# Designing an antibody Fv against a bacterial DUF3850 domain-containing protein

Target sequence: MSKTHHLKTDHDMFRAVIAGKKTCEIRFDDRGFKVGDTLILKETLYTGEEMKGSESMPLIYTGYEHMTKIKHILRGPVYGLMEGWVILSI

Starting Fv, numbered sequentially along each chain: VH: EVKLVESGGGLVQPGGSLSLSCAASGFTFSDYWMTWVRQPPGKALEWLALIRTKRQGSTTEYSASVKGRFTISRDNSQSILYLQMNALRAEDSATYYCTRGSIELRAMDYWGQGTTLTVSS VL: DIQMTQSPASLSVSVGETVTITCRATKNVNKYLAWYQQKQGRSPQLLVYAASNLLDGVPSRFSGSGSGTQFSLRINSLQSEDFGNYYCQHNMMMPLTFGGGTKLEIK

Co-folded model of the target and the binder:
Amino acid sequence: MSKTHHLKTDHDMFRAVIAGKKTCEIRFDDRGFKVGDTLILKETLYTGEEMKGSESMPLIYTGYEHMTKIKHILRGPVYGLMEGWVILSI
Amino acid sequence: EVKLVESGGGLVQPGGSLSLSCAASGFTFSDYWMTWVRQPPGKALEWLALIRTKRQGSTTEYSASVKGRFTISRDNSQSILYLQMNALRAEDSATYYCTRGSIELRAMDYWGQGTTLTVSS
Amino acid sequence: DIQMTQSPASLSVSVGETVTITCRATKNVNKYLAWYQQKQGRSPQLLVYAASNLLDGVPSRFSGSGSGTQFSLRINSLQSEDFGNYYCQHNMMMPLTFGGGTKLEIK
């Protein structure tokens, strides 16, 4: 059974995916990504870094979302990618 | 040619209900976000509601002014967008526009001709 | 919610003049500001998206600019078909609110 994953996505990365410029996601695999799974990329108002650095920048979603599917998974450790990390081709 | 045609407007008493529809053609309807926007006579545009694509689960967003009273929905097989309006008030009197939402442009790139609702006591 | 303040509310100008309409947001909307034109008795039409990109078929006498909280629509060498109402709208986050409009009239 394919799964649907909801991923917080920084604004710049979200726009790059929409524009067709960014065709991969780099994530720590804490949920068991598999080829054929659906990704719902959910744009956040503040970046992940901003949210770590400021109590006044909470998690807020803009409401903009993009659906894509995982075509291929490269799993670390390999090519400098650390263990537990994956590159998801989308 | 992208085309959006609203219908279902009319005269309704306060507290009443009415359903609007919007027939879409000239594009793959199920692949686009669709919205409703209204304009009271002589007044500004007000965004009301949005429904995402079928593949995104047809999830919805509402403005605070209509949340709980209005329901946006879509029939992807017939390419029809709907707006169910309940508990109507005088301030809901407006021309209602069906619009197509573009994630790429981040704008409403096509608009229908509008259908007019009048709520009067 | 992000509110949009549009100015002026109306303008009375002659064909051939250059006009500038402004739109101010209460919070940063990045470049996600659209401009719509609504001629009298007609539905709105998209002119500009992402602050400065003209939709195909929009005359080059229109130009949009700005980012963050301050935006402008400029119409050079105004034509008779340009009269009507103009609305800005942010598309940064839900709800996607509009400005109050600017009515552009023949002097």
């Amino acid at each position: 059974m394919s799964k649907t994953h909801h991923l917080k996505t920084d604004h710049d990365m979200f726009r790059a995916v929409i524009a067709g410029k960014k065709t991969c996601e780099i994530r720590f695999d804490d949920r068991g990504f598999k080829v054929g799974d659906t990704l719902i990329l959910k744009e956040t108002l503040y970046t992940g870094e901003e949210m770590k650095g400021s109590e006044s920048m909470p998690l807020i979603y803009t409401g903009y979302e993009h659906m894509t599917k995982i075509k291929h998974i490269l799993r670390g450790p390999v090519y400098g990618l650390m263990e537990g990390w994956v590159i998801l081709s989308i | 040619e992208v085309k959006l045609v609203e219908s279902g407007g009319g005269l309704v008493q306060p507290g009443g209900s009415l359903s609007l529809s919007c027939a879409a053609s000239g594009f793959t309807f199920s692949d686009y976000w669709m919205t409703w926007v209204r304009q009271p006579p002589g007044k500004a545009l007000e965004w009301l509601a949005l429904i995402r694509t079928k593949r995104q689960g047809s999830t919805t967003e509402y403005s605070a002014s209509v949340k709980g009273r209005f329901t946006i929905s879509r029939d992807n097989s017939q390419s029809i967008l709907y707006l169910q309006m309940n508990a109507l008030r005088a301030e809901d009197s407006a021309t209602y526009y069906c619009t197509r939402g573009s994630i790429e442009l981040r704008a409403m790139d096509y608009w229908g001709q509008g259908t007019t609702l009048t709520v009067s006591s | 919610d992000i509110q949009m303040t549009q100015s002026p509310a109306s303008l009375s100008v002659s064909v051939g003049e250059t006009v500038t309409i402004t739109c101010r947001a209460t919070k940063n909307v990045n470049k996600y500001l659209a401009w719509y034109q609504q001629k009298q008795g007609r539905s709105p039409q998209l002119l500009v998206y992402a602050a400065s990109n003209l939709l195909d078929g929009v005359p080059s006498r229109f130009s949009g600019s700005g980012s963050g909280t301050q935006f402008s629509l400029r119409i050079n060498s105004l034509q008779s078909e340009d009269f009507g109402n103009y609305y800005c709208q942010h598309n940064m986050m839900m709800p996607l609110t509009f400005g109050g409009g600017t009515k552009l009239e023949i002097k």

All structures and effects described here were computed predictions, not measurements.

## Heavy-chain Arg55→Lys and Ile103→Phe

With these replacements in place, predicted binding fell far below that of the starting design, the first reference. Arg55 in CDR-H2 had rested against target Met67, and Ile103 in CDR-H3 against the helical target residue Ile18. The variant had no reliable pose, so the cause remained unclear.

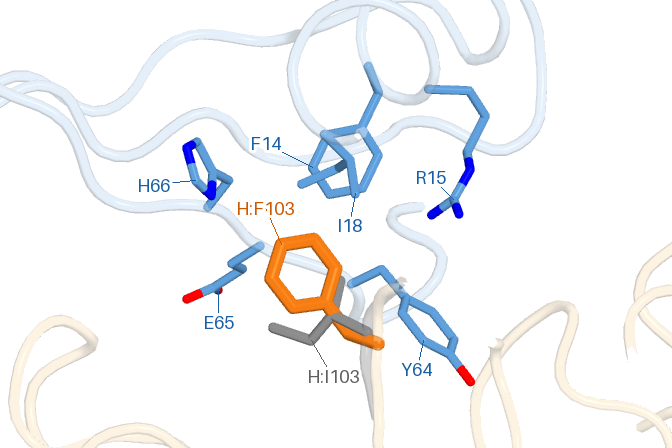
Heavy-chain Ile103→Phe overlaid on the earlier pose (old side chain gray, new orange), with target Phe14, Arg15, Ile18 and Tyr64 in blue. Each close-up shows one of several predicted models, with close polar atoms joined by dashes; the text counts only contacts that most of the models share.

## Heavy-chain Arg52→Gly, Thr59→Ser and Glu104→Asp; light-chain Asn91→Phe

This variant was predicted to bind much more weakly than the reference and could not be placed confidently. Arg52 had hydrogen-bonded to the target Gly63 backbone, Asn91 to target Tyr64, and Glu104 had touched target Ile18. Glycine and phenylalanine lack side-chain hydrogen-bonding groups, which may have mattered.

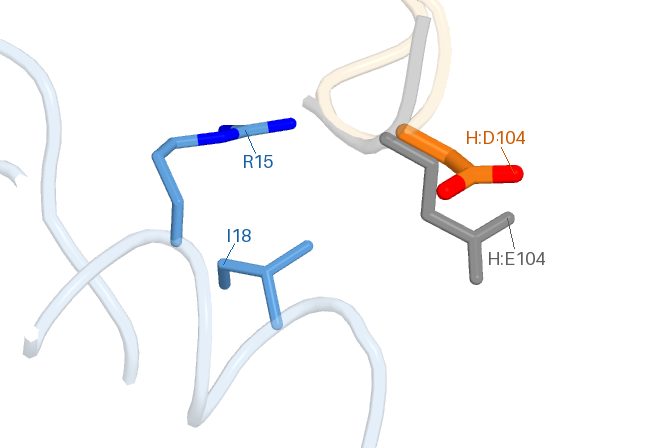
Heavy-chain Glu104→Asp overlaid on the earlier pose, beside target Arg15 and Ile18.

## Light-chain Tyr32→Phe, Met93→Ser, Met94→Gly and Leu96→Trp

These replacements left the reference the better predicted binder by far, and no dependable pose emerged. Phenylalanine lacked the hydroxyl available to Tyr32 for bonding with target His11. Shrinking both CDR-L3 methionines probably also removed packing against the target loop at Leu45, Thr62 and Gly63.

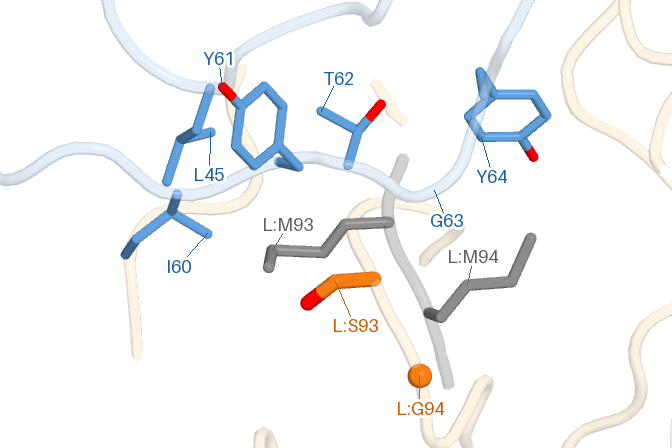
Light-chain Met93→Ser and Met94→Gly, with target Leu45, Thr62, Gly63 and Tyr64.

## Heavy-chain Arg55→Gln and Gln56→Asn

Against the reference, this pair came out stronger in predicted binding and was carried forward. Gln55 still lay against target Met67, now without a positive charge beside that nonpolar side chain. Gln56 had hydrogen-bonded to the backbone of target Glu65, and the shorter Asn56 also bonded to that residue. The contacts changed too little to explain the gain.

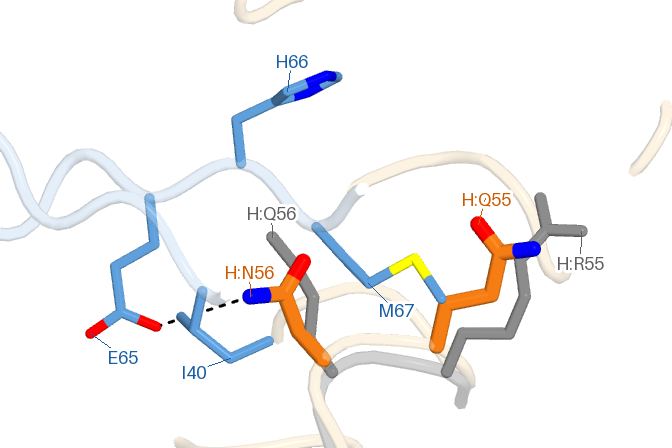
Heavy-chain Arg55→Gln and Gln56→Asn, with target Glu65, His66 and Met67.

## Heavy-chain Glu104→Lys; light-chain Met93→Phe

The result was a far looser predicted binder than the reference, in a different pose. Glu104 had made a backbone hydrogen bond to target Arg15, whereas Lys104 found no lasting contact, possibly because the positive charges repelled. Phe93 lay against Arg15 instead of methionine's partners, target Leu45 and Thr62.

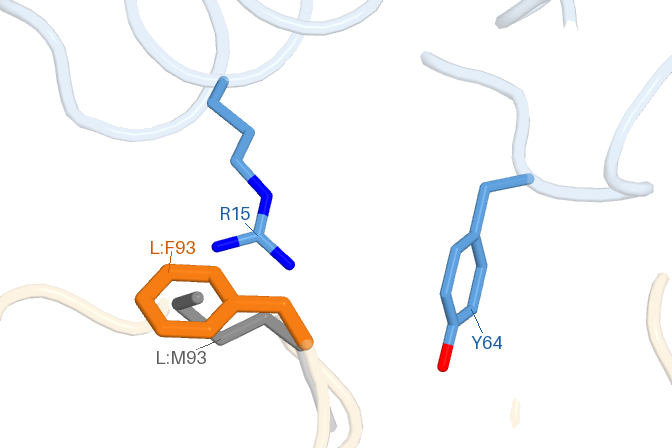
Light-chain Met93→Phe near target Arg15 and Tyr64, with the old binder overlaid on the new pose.

## Light-chain Met92→Leu and Met94→Asn

With this pair in place, predicted binding dropped sharply. Leu92 packed against target Leu45, which methionine had only grazed. Asn94 kept the backbone-to-backbone hydrogen bond with target Thr62 but lost methionine's packing on target Gly63 and Tyr64, suggesting that the bond alone was not enough.

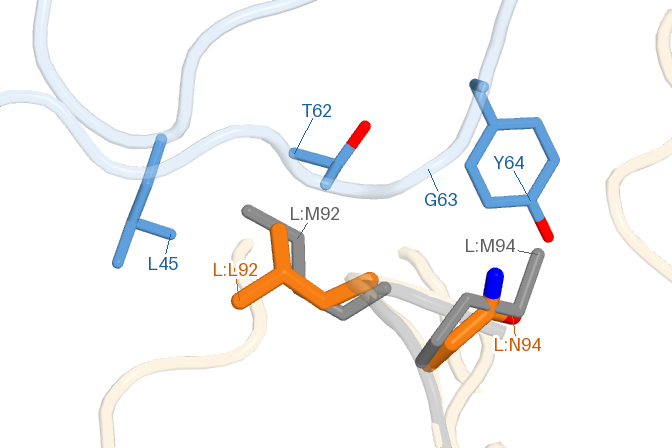
Light-chain Met92→Leu and Met94→Asn, with target Leu45, Thr62, Gly63 and Tyr64.

## Heavy-chain Thr53→Ser, Glu104→Pro and Arg106→Ile; light-chain Met92→Tyr

This variant was expected to bind far more weakly than the reference, and its pose was uncertain. Arg106 had formed a salt bridge with target Glu43, which isoleucine could not supply. Proline may also have disturbed the backbone where Glu104 had bonded to target Arg15.

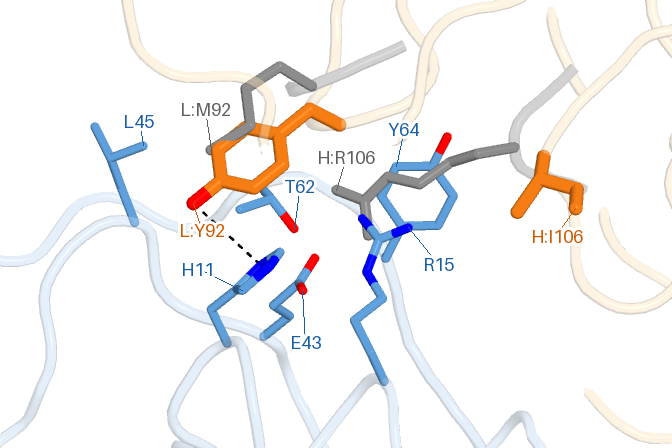
Light-chain Met92→Tyr and heavy-chain Arg106→Ile, with target Arg15, Glu43, Leu45 and Tyr64.

## Heavy-chain Thr59→Asn and Arg106→Leu; light-chain Asn91→Gly and Leu96→Val

The reference comfortably outperformed this variant in predicted binding. Leu106 packed against target Arg15, Ile18 and Tyr64 but gave up the salt bridge to target Glu43. Gly91 bonded to Arg15 and Tyr64 through its backbone, without asparagine's side-chain bond to Tyr64. Light-chain Tyr32 also lost its bond to target His11. Extra packing apparently did not repay these polar losses.

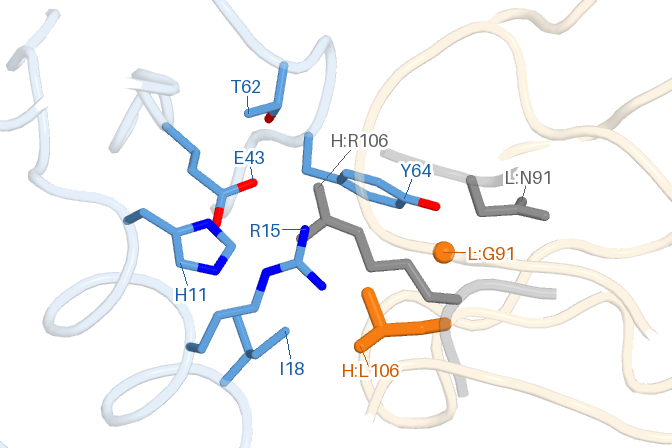
Heavy-chain Arg106→Leu and light-chain Asn91→Gly, with target Arg15, Ile18, Glu43 and Tyr64.

## Heavy-chain Gln55→Arg, Asn56→Ala and Gly57→Lys; light-chain Asn91→Asp

Compared with the reference, predicted binding was much weaker, with no trustworthy pose. Alanine could not reproduce Asn56's hydrogen bond to target Glu65, and Asp91 put a charge where a neutral amide had bonded to target Tyr64. Either might have contributed, as might the added positive charges in CDR-H2.

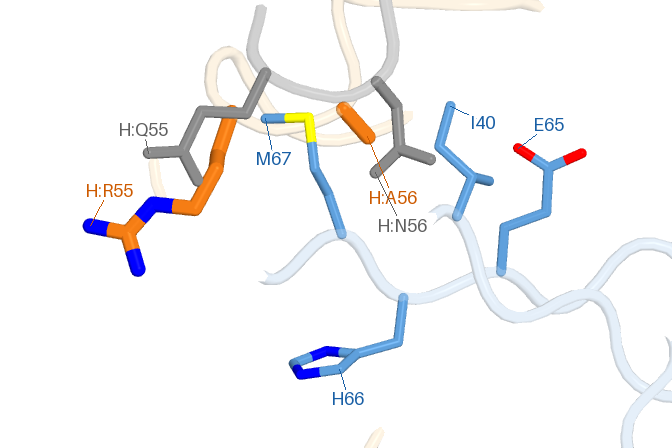
Heavy-chain Gln55→Arg and Asn56→Ala, with target Glu65, His66 and Met67.

## Heavy-chain Gly101→His and Ile103→Leu; light-chain Lys31→Ser and Met92→Ile

These replacements gave a tighter predicted binder, which became the reference. Gly101 had made no stable contact, but His101 both packed against and hydrogen-bonded to target Tyr64. Leu103 kept target Ile18 and traded isoleucine's contacts with target Phe14 and Arg15 for Tyr64. Ile92 packed on target His11 and Leu45, while position 31 stayed out of contact.

Enclosing Tyr64 more fully plausibly outweighed the hydrogen bonds lost by heavy-chain Asn56 and Glu104, although no replacement was tested alone.

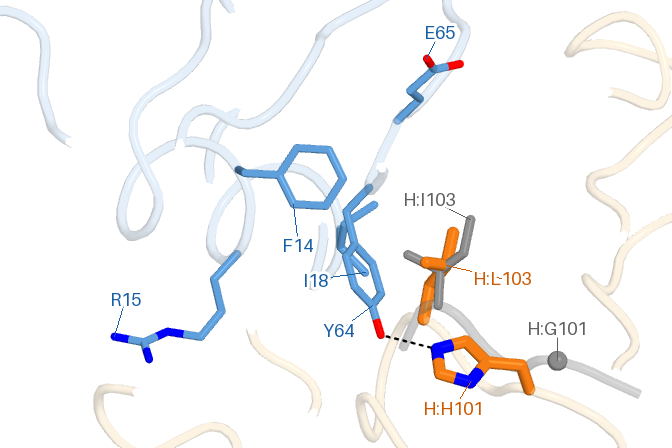
Heavy-chain Gly101→His and Ile103→Leu, with target Phe14, Arg15, Ile18 and Tyr64.

## Heavy-chain Leu103→Tyr and Arg106→Lys

With these two in place, predicted binding fell steeply. Tyr103 kept leucine's contacts, added target Phe14 and Arg15, and hydrogen-bonded to target Glu43. Lys106 retained the Glu43 salt bridge but no longer packed on target Tyr64, nor did light-chain Leu96. Arginine's flat guanidinium group may have suited that ring better, or the bulky tyrosine may have displaced its neighbors.

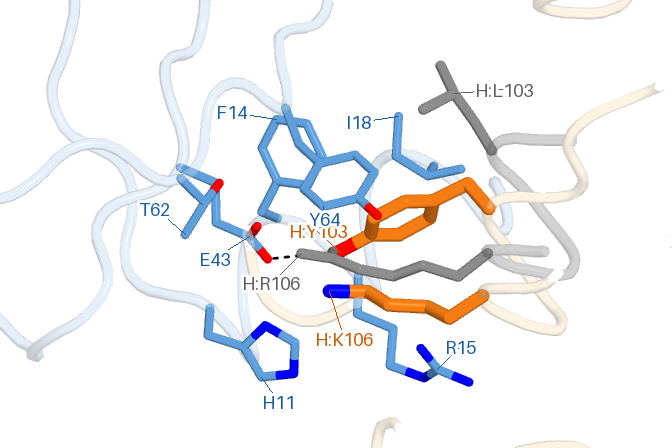
Heavy-chain Leu103→Tyr and Arg106→Lys, with target Phe14, Arg15, Ile18, Glu43 and Tyr64.

## Heavy-chain Trp33→Tyr; light-chain Tyr32→Glu

This variant was predicted to bind more strongly and took over as the reference. In CDR-H1, Tyr33 preserved tryptophan's packing on target Tyr64 and replaced packing on target Glu65 with a hydrogen bond to its backbone. In CDR-L1, Glu32 still packed against target His11, and added a hydrogen bond to it and a salt bridge to target Arg15. Heavy-chain Glu104 regained its backbone bond to Arg15. Both replacements supplied complementary polar groups, so either could have driven the gain.

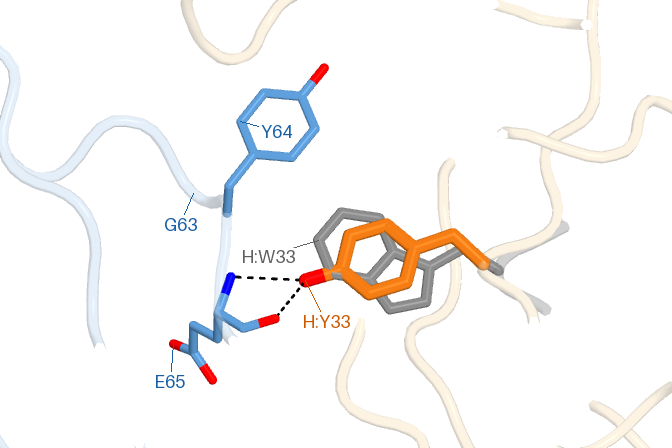
Heavy-chain Trp33→Tyr, with target Gly63, Tyr64 and Glu65.

## Heavy-chain Gln55→Lys and Arg106→Ile

This pair left the reference well ahead in predicted binding. Lys55 packed on target Met67 as glutamine had. Ile106 kept contact with target Arg15 but lost both the salt bridge to target Glu43 and the packing on target Tyr64. Those losses seemed to outweigh any relief from removing a positive charge near Arg15.

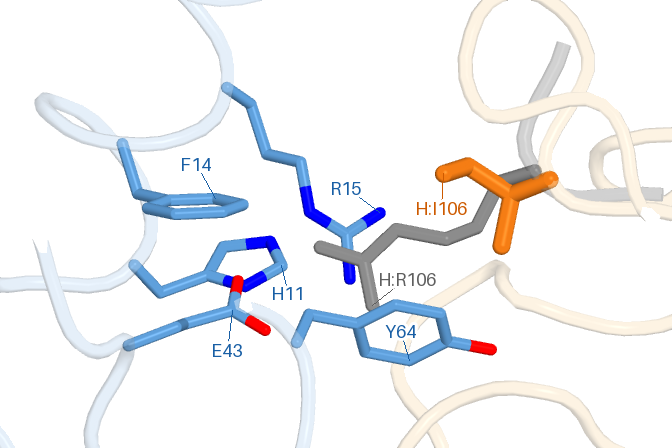
Heavy-chain Arg106→Ile, with target Arg15, Glu43 and Tyr64.

## Heavy-chain Arg52→Gly and Arg106→Asn

Set against the reference, this variant was far weaker in predicted binding. Gly52 lost arginine's bond to the target Gly63 backbone and its packing on target Glu65. Asn106 hydrogen-bonded to target Tyr64 but could not form the salt bridge with target Glu43. Light-chain Glu32 also lost its salt bridge to target Arg15, so the damage appeared to spread to the other chain.

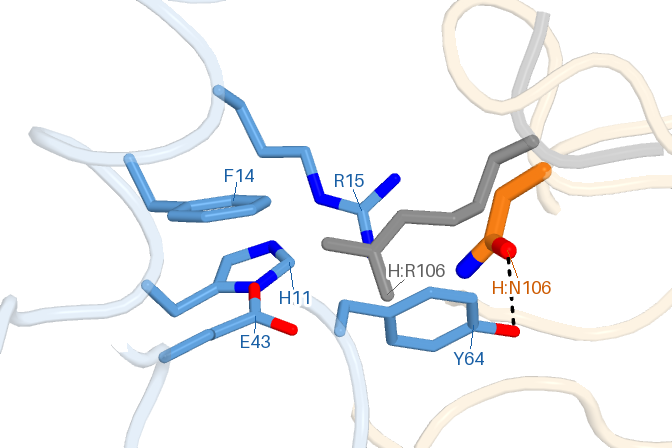
Heavy-chain Arg106→Asn, with target Arg15, Glu43 and Tyr64.

## Heavy-chain Leu105→Glu; light-chain Ile92→Asn

The result was about as tight a predicted binder as the reference, which was retained. Like leucine, Glu105 only brushed target Arg15, forming no salt bridge. Asn92 gave up most of isoleucine's contact with target His11, but light-chain Asn30 packed there instead, perhaps compensating.

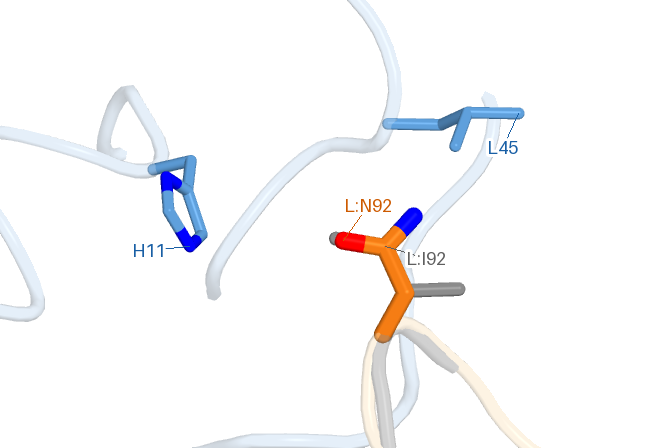
Light-chain Ile92→Asn, with target His11 and Leu45.

## The best design and what this target wants

The best design carried heavy-chain Trp33→Tyr, Arg55→Gln, Gln56→Asn, Gly101→His and Ile103→Leu, with light-chain Lys31→Ser, Tyr32→Glu and Met92→Ile. It had a confidently modelled interface and far stronger predicted binding than the starting design.

Final sequence: VH: EVKLVESGGGLVQPGGSLSLSCAASGFTFSDYYMTWVRQPPGKALEWLALIRTKQNGSTTEYSASVKGRFTISRDNSQSILYLQMNALRAEDSATYYCTRHSLELRAMDYWGQGTTLTVSS VL: DIQMTQSPASLSVSVGETVTITCRATKNVNSELAWYQQKQGRSPQLLVYAASNLLDGVPSRFSGSGSGTQFSLRINSLQSEDFGNYYCQHNIMMPLTFGGGTKLEIK

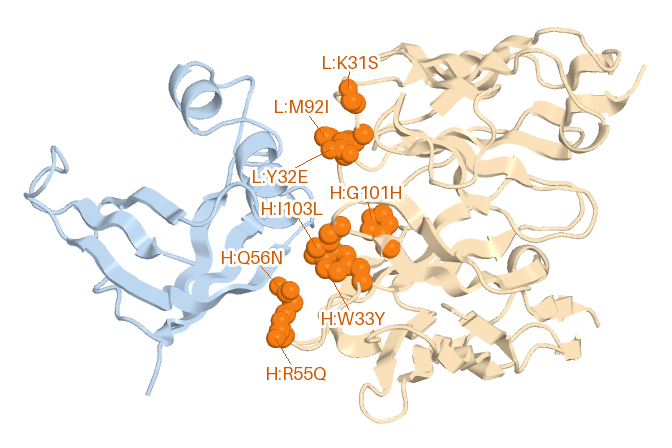
The whole final complex, with the target pale blue, the binder pale orange and side chains that differ from the start as orange spheres.

The predictions favored surrounding target Tyr64 with packing and hydrogen bonds, from heavy-chain Tyr33, His101, Leu103 and Arg106 and light-chain Asn91 and Met94. At heavy-chain 106 they favored arginine, the only residue tried that both paired with target Glu43 and packed on Tyr64.

Along the target helix, they favored an acidic light-chain residue 32 for His11 and Arg15, and a medium-sized aliphatic heavy-chain residue 103 for Ile18. Along the target's loop and strand, they favored methionines at light-chain 93 and 94 for Leu45, Thr62 and Gly63, backbone-binding donors at heavy-chain 33 and 52, and neutral Gln55 beside target Met67.

They argued against aromatics at heavy-chain 103, and against replacing heavy-chain Arg52, Glu104 or Arg106 or light-chain Asn91, Met93 or Met94. Heavy-chain 105 and light-chain 92 tolerated a joint change to polar residues. Because every variant combined replacements, each single-position preference remained an inference.